# A helical minibinder against a DUF4376 domain-containing protein

Target, a DUF4376 domain-containing protein from Hyphomicrobiales: MIDSAKYTVSGTIIAIIDGKQVSVPDDPSNRHRRMIAEWEASGGVIQPYQTPAPTAADVNAERDRRIADGFMFNGVQYQSGPEDRENIAGAATAALGAIMNGAQPGDYHWHGGSSDFVWIAADNTEHAMDAQTVYAFGQAALAHKQAHIFAARALKDSDPIPADYADDQYWP

Starting binder: MSRRERRRKRRKKKKIQKLLKLLQDIMVALSEYPEELTPKEKEFLKSSMKNYLSKIKKLATPEQYEIVQKYVGFYFNYSDYYN

This is the structural model for those sequences.
Amino acid sequence: MIDSAKYTVSGTIIAIIDGKQVSVPDDPSNRHRRMIAEWEASGGVIQPYQTPAPTAADVNAERDRRIADGFMFNGVQYQSGPEDRENIAGAATAALGAIMNGAQPGDYHWHGGSSDFVWIAADNTEHAMDAQTVYAFGQAALAHKQAHIFAARALKDSDPIPADYADDQYWP
Amino acid sequence: MSRRERRRKRRKKKKIQKLLKLLQDIMVALSEYPEELTPKEKEFLKSSMKNYLSKIKKLATPEQYEIVQKYVGFYFNYSDYYN
């Protein structure tokens, strides 16, 4: 007696036959598959494979992937991996100290070096930045991360989490 | 400016720079490693940030303090949404 049947992701069938779970190939020469076919002829329905519901961990992984993809600042794409964000925080803190000590717009030696302070974009181009620009750049990096954290929180607070959680409509 | 006034300005600048570095360490911990912190540790770090900001407020001009406050404001609520 077939109690139930469902497809797996690989196209095999998991059936309950006489109260016991049986893994069945989708092969018409297989005895259990023929039993399922007779059951189908009598009105039984093999349930289609259903993808598992999204979890909070799935949403967090998508959030972290999008954060690490980088961000636009003044029309230029910059990297935003964990090490990049630590370096940006350090540079922005140093820039903040320089501003507090009187660094002016257009001063590209605010860091005390003999050459312009530069940040390397995602395409490996160099972009000179004064202290005010580095401060604004640090704010942009934080806003990028924070916007994704809030978007992920909204998704995780949904019940259920949408199956299409990775769609761009949910993200900054 | 007198010699005494220059020494006071330099000491004030050094104190502010030290406080900014302490703030940076907390900001990195809260923003990049919040899952490595217990709720009590997060609250201690947030309380420490408030103490360091209060010390900077006493040393900095109102304009300087406003810049510092804008920069650190993102970190106070950050860990509440991470998980």
């Amino acid at each position: 007696m077939i109690d139930s049947a469902k497809y797996t992701v690989s196209g095999t069938i998991i059936a309950i036959i006489d109260g016991k779970q049986v893994s069945v190939p989708d092969d018409p020469s297989n005895r259990h598959r023929r039993m399922i076919a007779e059951w189908e002829a009598s009105g039984g329905v093999i349930q289609p494979y259903q993808t598992p519901a999204p979890t909070a961990a799935d949403v967090n992984a998508e959030r972290d992937r999008r954060i690490a993809d980088g961000f636009m600042f003044n029309g230029v794409q910059y990297q935003s991996g964990p090490e990049d964000r630590e370096n940006i925080a350090g540079a922005a803190t140093a820039a903040l100290g320089a501003i507090m000590n009187g660094a002016q717009p257009g001063d590209y030696h605010w860091h005390g070096g003999s050459s312009d302070f530069v940040w390397i974009a995602a395409d490996n181009t160099e972009h000179a930045m004064d202290a005010q620009t580095v401060y604004a750049f640090g704010q942009a990096a934080l806003a990028h991360k924070q916007a994704h954290i809030f978007a992920a929180r909204a998704l995780k607070d949904s019940d259920p989490i949408p199956a299409d959680y990775a769609d761009d409509q949910y993200w900054p | 400016m007198s010699r005494r006034e220059r020494r006071r300005k330099r000491r004030k600048k050094k104190k502010i720079q030290k406080l900014l570095k302490l703030l940076q360490d907390i900001m990195v911990a809260l923003s990049e490693y919040p899952e490595e912190l217990t709720p009590k540790e997060k609250e201690f770090l947030k309380s420490s940030m408030k103490n360091y900001l209060s010390k900077i407020k006493k040393l900095a001009t109102p304009e300087q303090y406003e810049i510092v406050q804008k920069y650190v404001g993102f970190y106070f609520n950050y860990s509440d949404y991470y998980n």

The target's helical site offered a nonpolar patch (Leu96, Ile99, Met100), a stretch from Leu142 to Phe150, and charged residues including Arg85, Glu86 and Lys145. The binder met it mainly with helices 1 and 3.

All structures and outcomes here were predicted by computation, and none was measured. Each step modified the parent sequence, the best design up to that point, and was compared with it. Residues belong to the binder unless marked as the target's.

## 1. Positions 32 and 78

Glu32 to Lys with Tyr78 to Asp ranked lower. Lys32 lost the salt bridges to target Arg85 and Lys145, placing like charges together. Asp78 hydrogen-bonded to target Gln146 but gave up the ring's contact with target Lys145 and Ile149.

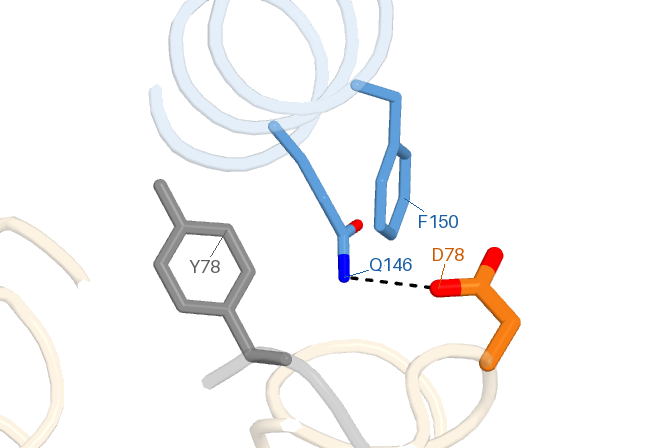
Tyr78 to Asp near target Gln146 and Phe150, with the old binder overlaid on the new pose (old side chain gray, new orange, target blue). Only one of the repeated predictions is pictured each time, with dashes for its possible hydrogen bonds; only those that persist from model to model count as bonds in the text.

## 2. Positions 32, 67 and 83

Glu32 to Gln, Ile67 to Met and Asn83 to Glu were predicted to weaken binding greatly. Met67 additionally reached target Ile99, but neutral Gln32 could not form salt bridges, and Glu83 lost a backbone hydrogen bond to target Lys156.

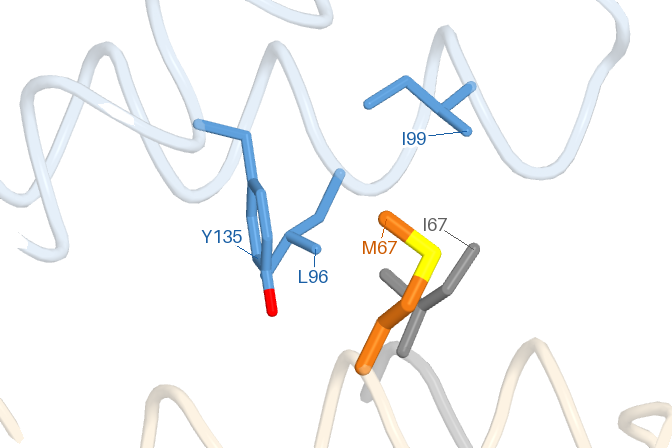
Ile67 to Met beside target Leu96, Ile99 and Tyr135.

## 3. Positions 13 and 24

Lys13 to Met and Gln24 to Asn ranked higher, giving a new parent sequence. Met13 added nonpolar contact with target Met100, while the shorter Asn24 gained a hydrogen bond to target Thr93. Either could have supplied the benefit.

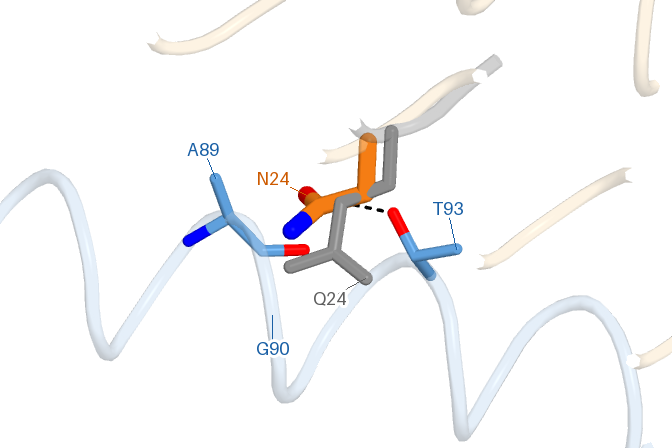
Gln24 to Asn near target Ala89, Gly90 and Thr93.

## 4. Positions 33, 67 and 74

Tyr33 to Trp, Ile67 to Val and Phe74 to Tyr were far inferior by the score. Trp33 lost the hydrogen bond to target Glu86, and the smaller Val67 lost hold of target Tyr135. Tyr74 kept the same neighbors, and the size of the drop had no clear single cause.

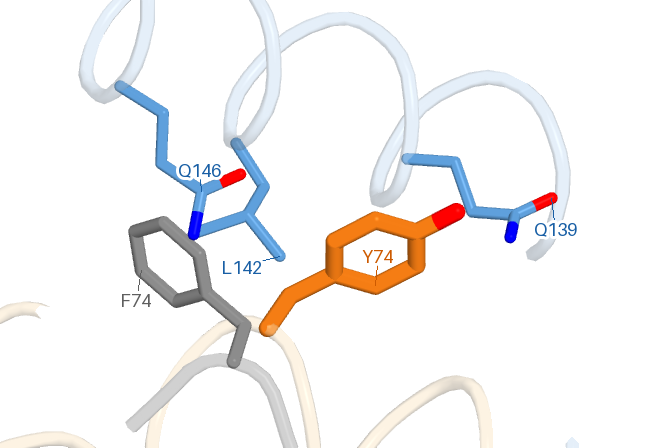
Phe74 to Tyr near target Gln139, Leu142 and Gln146.

## 5. Positions 17, 20 and 68

Gln17 to Met, Leu20 to Val and Val68 to Leu were predicted to destabilize the complex strongly. Met17 settled against target Gly97, but Val20 withdrew from the nonpolar patch that leucine had grazed, and Leu68 lost target Met100. Poorer coverage of that patch may have mattered.

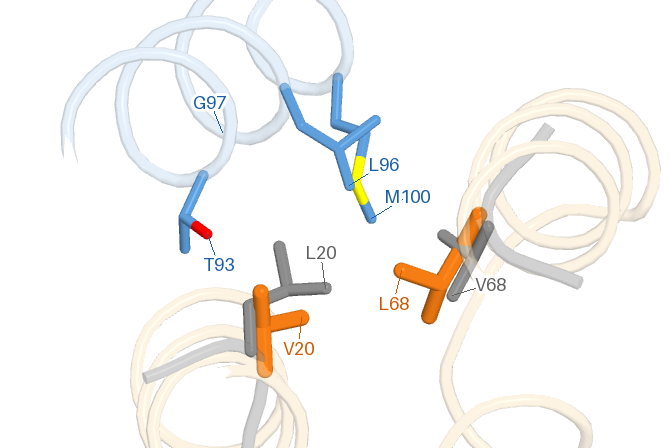
Leu20 to Val and Val68 to Leu around target Thr93, Leu96 and Met100.

## 6. Positions 40, 67 and 71

Lys40 to Glu, Ile67 to Met and Tyr71 to His were predicted to strengthen binding, and all were carried forward. Flexible Met67 left target Tyr135 and spanned target Leu96, Ile99 and Met100. The compact, polar His71 ring gained hydrogen bonds to target Thr93 and Tyr135. Position 40 had no lasting target contact before or after.

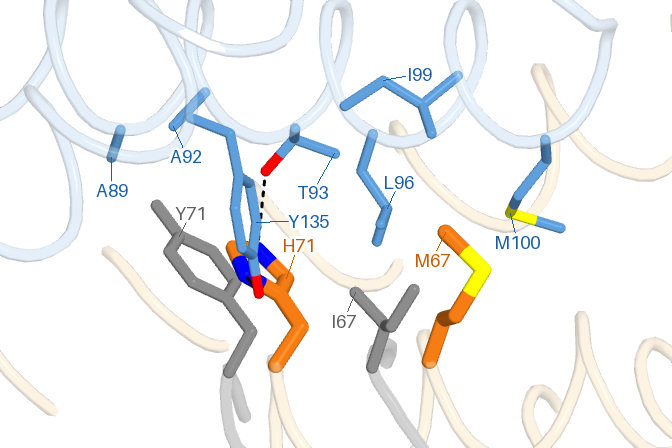
Tyr71 to His and Ile67 to Met among target Thr93, Leu96, Ile99, Met100 and Tyr135.

## 7. Positions 33 and 78

Tyr33 to Glu with Tyr78 to His ranked about level, so the parent sequence stayed. Glu33 lost contact with the like-charged target Glu86. His78 exchanged target Lys145 and Ile149 for target Phe150 and a hydrogen bond to target Gln146, possibly compensating.

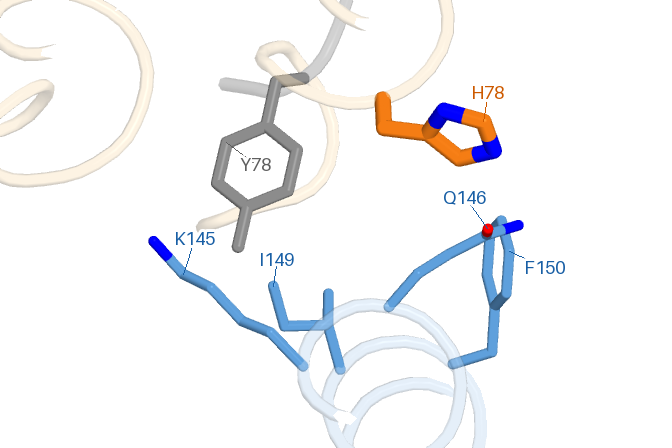
Tyr78 to His near target Lys145, Gln146, Ile149 and Phe150.

## 8. Positions 64 and 75

Gln64 to Lys and Tyr75 to Arg left the score essentially unchanged and were not kept. Lys64 preserved the hydrogen bond to the backbone of target Met100. Arg75 still lay against target Leu142, suggesting that this contact did not require a ring.

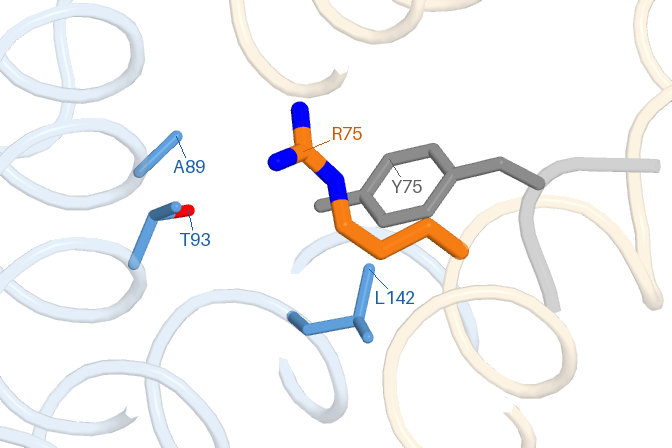
Tyr75 to Arg near target Ala89, Thr93 and Leu142.

## 9. Positions 32, 33 and 78

Glu32 to Leu, Tyr33 to Met and Tyr78 to Trp were inferior by the score. Leu32 touched target Arg85 and Lys145 without balancing their charge, and Met33 lost target Glu86. Bulky Trp78 shifted from target Lys145 and Ile149 to target Leu142 and Gln146.

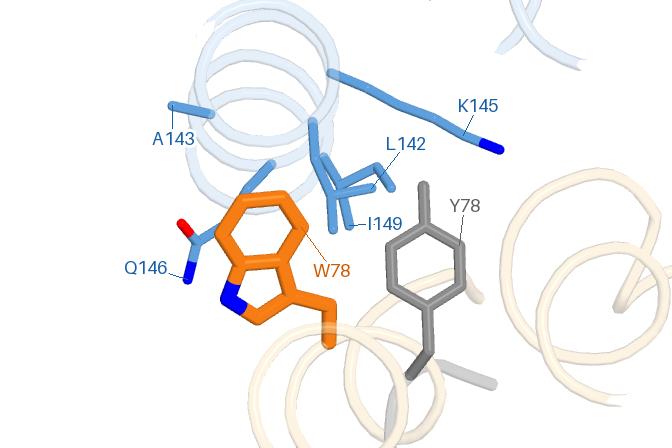
Tyr78 to Trp near target Leu142, Lys145, Gln146 and Ile149.

## 10. Positions 71, 81 and 82

His71 to Ile, Tyr81 to Met and Tyr82 to Asp made little difference to predicted binding and were set aside. Ile71 lost histidine's hydrogen bonds, and Asp82 only grazed target Arg63 and Lys156. New contacts, Met81 with target Arg153 and Met67 with target Tyr135, may have offset this.

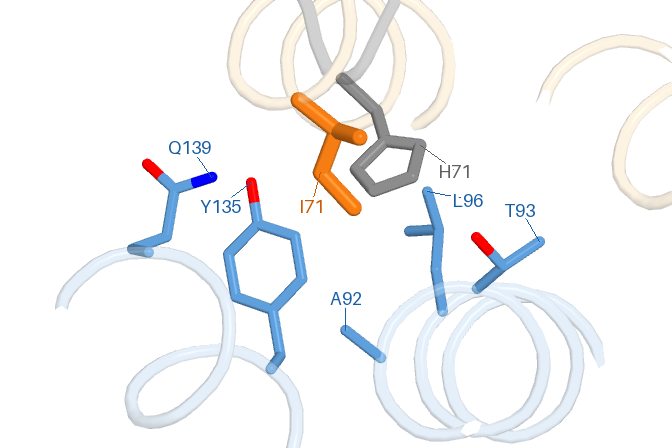
His71 to Ile near target Thr93, Leu96 and Tyr135.

## 11. Positions 32, 33 and 67

The combination of Glu32 to Gln, Tyr33 to Val and Met67 to Leu ranked lower. Gln32 and Val33 both disengaged from the target's charged cluster. Branched Leu67 reached target Tyr135 but no longer covered target Ile99 and Met100.

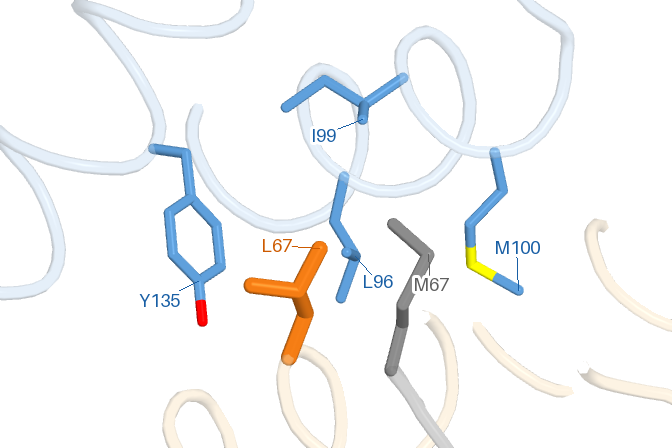
Met67 to Leu near target Leu96, Ile99, Met100 and Tyr135.

## 12. Positions 13 and 24

Met13 to Arg and Asn24 to Gln were predicted to weaken binding sharply. Arg13 lost target Met100, and Gln24 lost the hydrogen bond to target Thr93, undoing the contacts gained in step 3. Farther away, Tyr78 also released target Lys145 and Ile149.

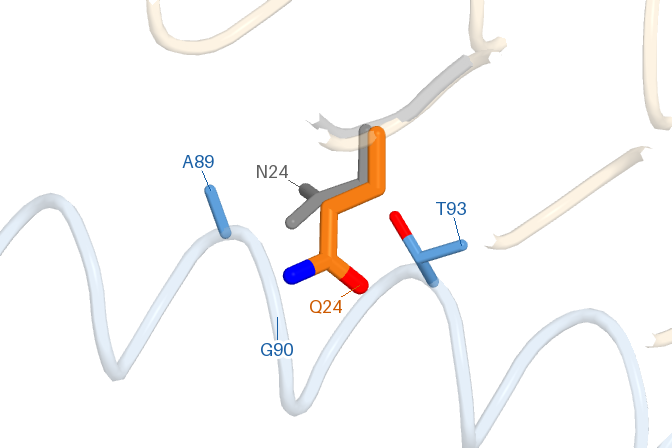
Asn24 to Gln near target Ala89, Gly90 and Thr93.

## 13. Positions 33 and 75

Tyr33 to Arg with Tyr75 to Met was superior by the score and became the parent sequence. Arg33 turned a hydrogen bond with target Glu86 into a salt bridge, a plausible source of the gain, though it was not tested alone. Met75 maintained contact with target Leu142, and Tyr78 added target Gln146 and Phe150.

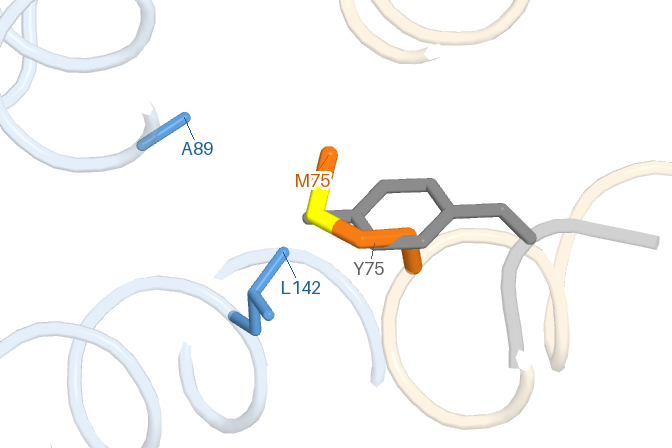
Tyr75 to Met near target Ala89 and Leu142.

## 14. Positions 13, 31 and 64

Met13 to Asp, Ser31 to Gln and Gln64 to Arg were predicted to destabilize the complex. Gln31 and Arg64 preserved the existing hydrogen bonds. Short, charged Asp13 lost target Met100, making it the likeliest cause.

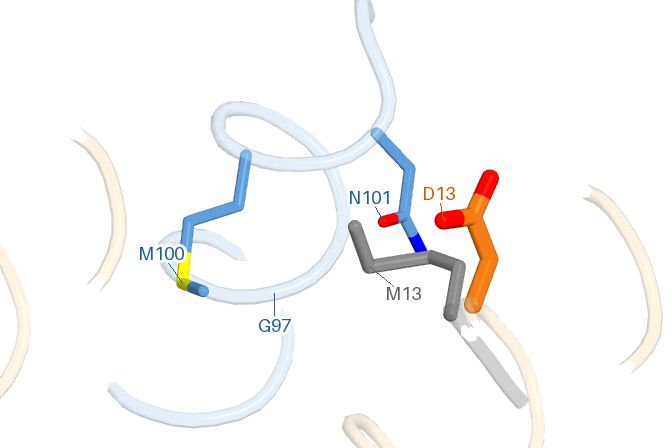
Met13 to Asp near target Gly97, Met100 and Asn101.

## 15. Positions 13 and 24

With Met13 to Ser and Asn24 to Tyr, the design ranked about the same, and neither replacement was kept. Ser13 traded contact with target Met100 for a hydrogen bond to target Asn101. Tyr24 lay across target Ala89, Gly90 and Thr93 and hydrogen-bonded to the backbone of target Glu86, apparently a workable alternative.

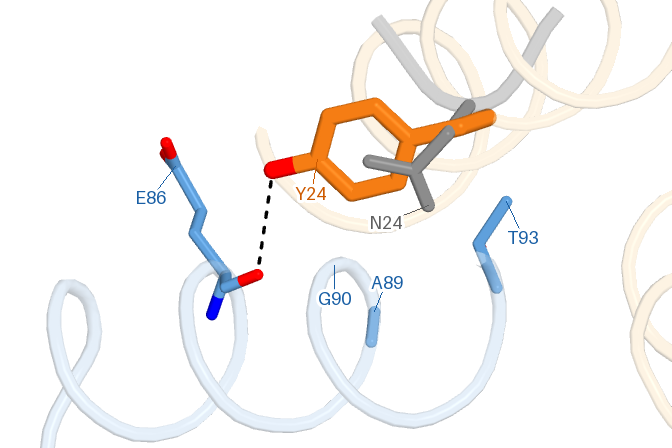
Asn24 to Tyr near target Glu86, Ala89, Gly90 and Thr93.

## 16. Positions 67 and 68

Met67 to Ile with Val68 to Tyr ranked far lower. Ile67 lost target Leu96 and Ile99. Tyr68 picked up target Leu96, but its bulk may have disturbed the fit, since Gln64 lost its hydrogen bond to the backbone of target Met100.

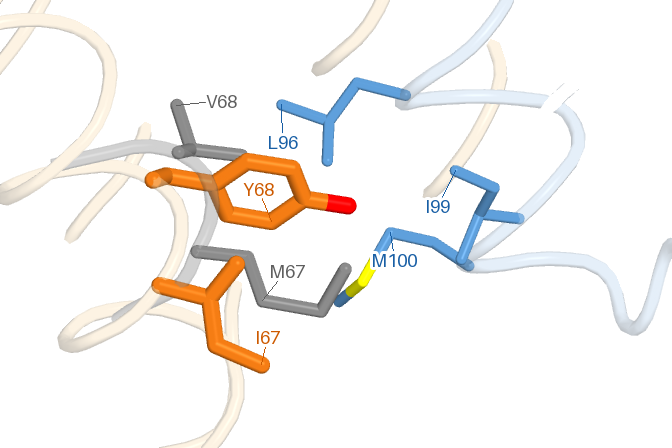
Met67 to Ile and Val68 to Tyr beside target Leu96, Ile99 and Met100.

## 17. Positions 32 and 82

Glu32 to Asp and Tyr82 to His were predicted to weaken binding. Asp32 kept the charge and the salt bridge to target Lys145 but was apparently too short to reach target Arg85. His82 lost backbone hydrogen bonds to target Arg63 and Lys156.

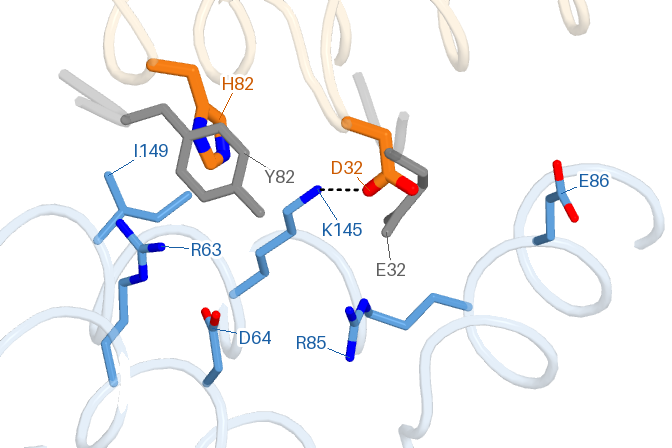
Tyr82 to His and Glu32 to Asp near target Arg63, Arg85, Lys145 and Ile149.

## 18. Positions 20 and 78

Leu20 to Thr with Tyr78 to Pro was far inferior by the score. Thr20, like leucine, only brushed the target. Pro78 lost all of tyrosine's contacts and probably distorted helix 3, as Tyr81 also left target Phe150 and Arg153.

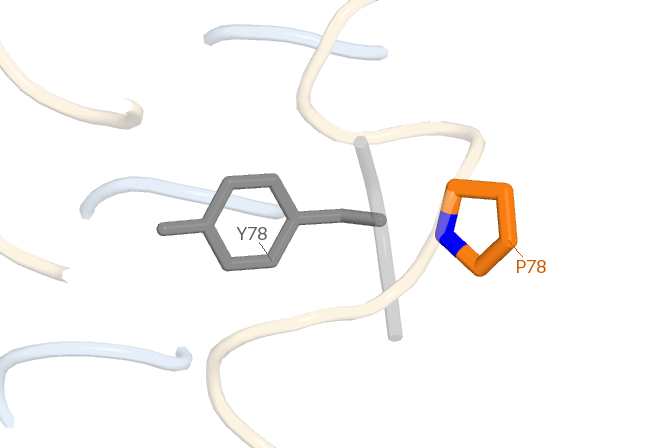
Tyr78 to Pro, with the old binder overlaid on the new pose and no target residue close enough to draw.

## The resulting design and what the predictions favor

The best design came from step 13 and ranked far higher than the start, with a confidently predicted interface. It carried Met13, Asn24, Arg33, Glu40, Met67, His71 and Met75.

Final binder: MSRRERRRKRRKMKKIQKLLKLLNDIMVALSERPEELTPEEKEFLKSSMKNYLSKIKKLATPEQYEMVQKHVGFMFNYSDYYN

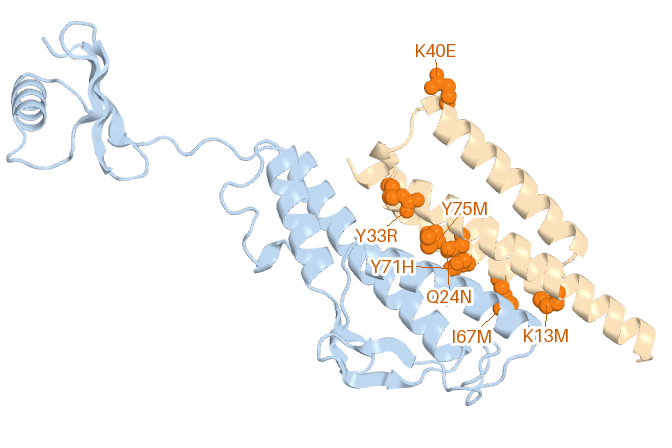
The final complex, with the target pale blue, the binder pale orange and side chains that differ from the start as orange spheres.

Because replacements always came in groups, the preferences at single positions remain inferences. At the target's charged cluster, the predictions favored Glu32, acidic and long enough to bridge target Arg85 and Lys145, beside Arg33 facing target Glu86. Every design that replaced Glu32 ranked lower.

Around target Leu96, Ile99 and Met100, they favored flexible methionines at 13 and 67 with a small Val68. Near target Thr93, they favored the hydrogen-bonding Asn24 and His71, although Tyr24 and Ile71 were tolerated in combinations, as was Ser13. Along target Leu142 to Phe150, they favored a moderately sized ring at 78, tyrosine or possibly histidine, and a long side chain such as methionine at 75.

The predictions argued against charge at 13, shortening Leu20, enlarging Val68, trading Met67 for a branched residue, and placing aspartate, tryptophan or proline at 78.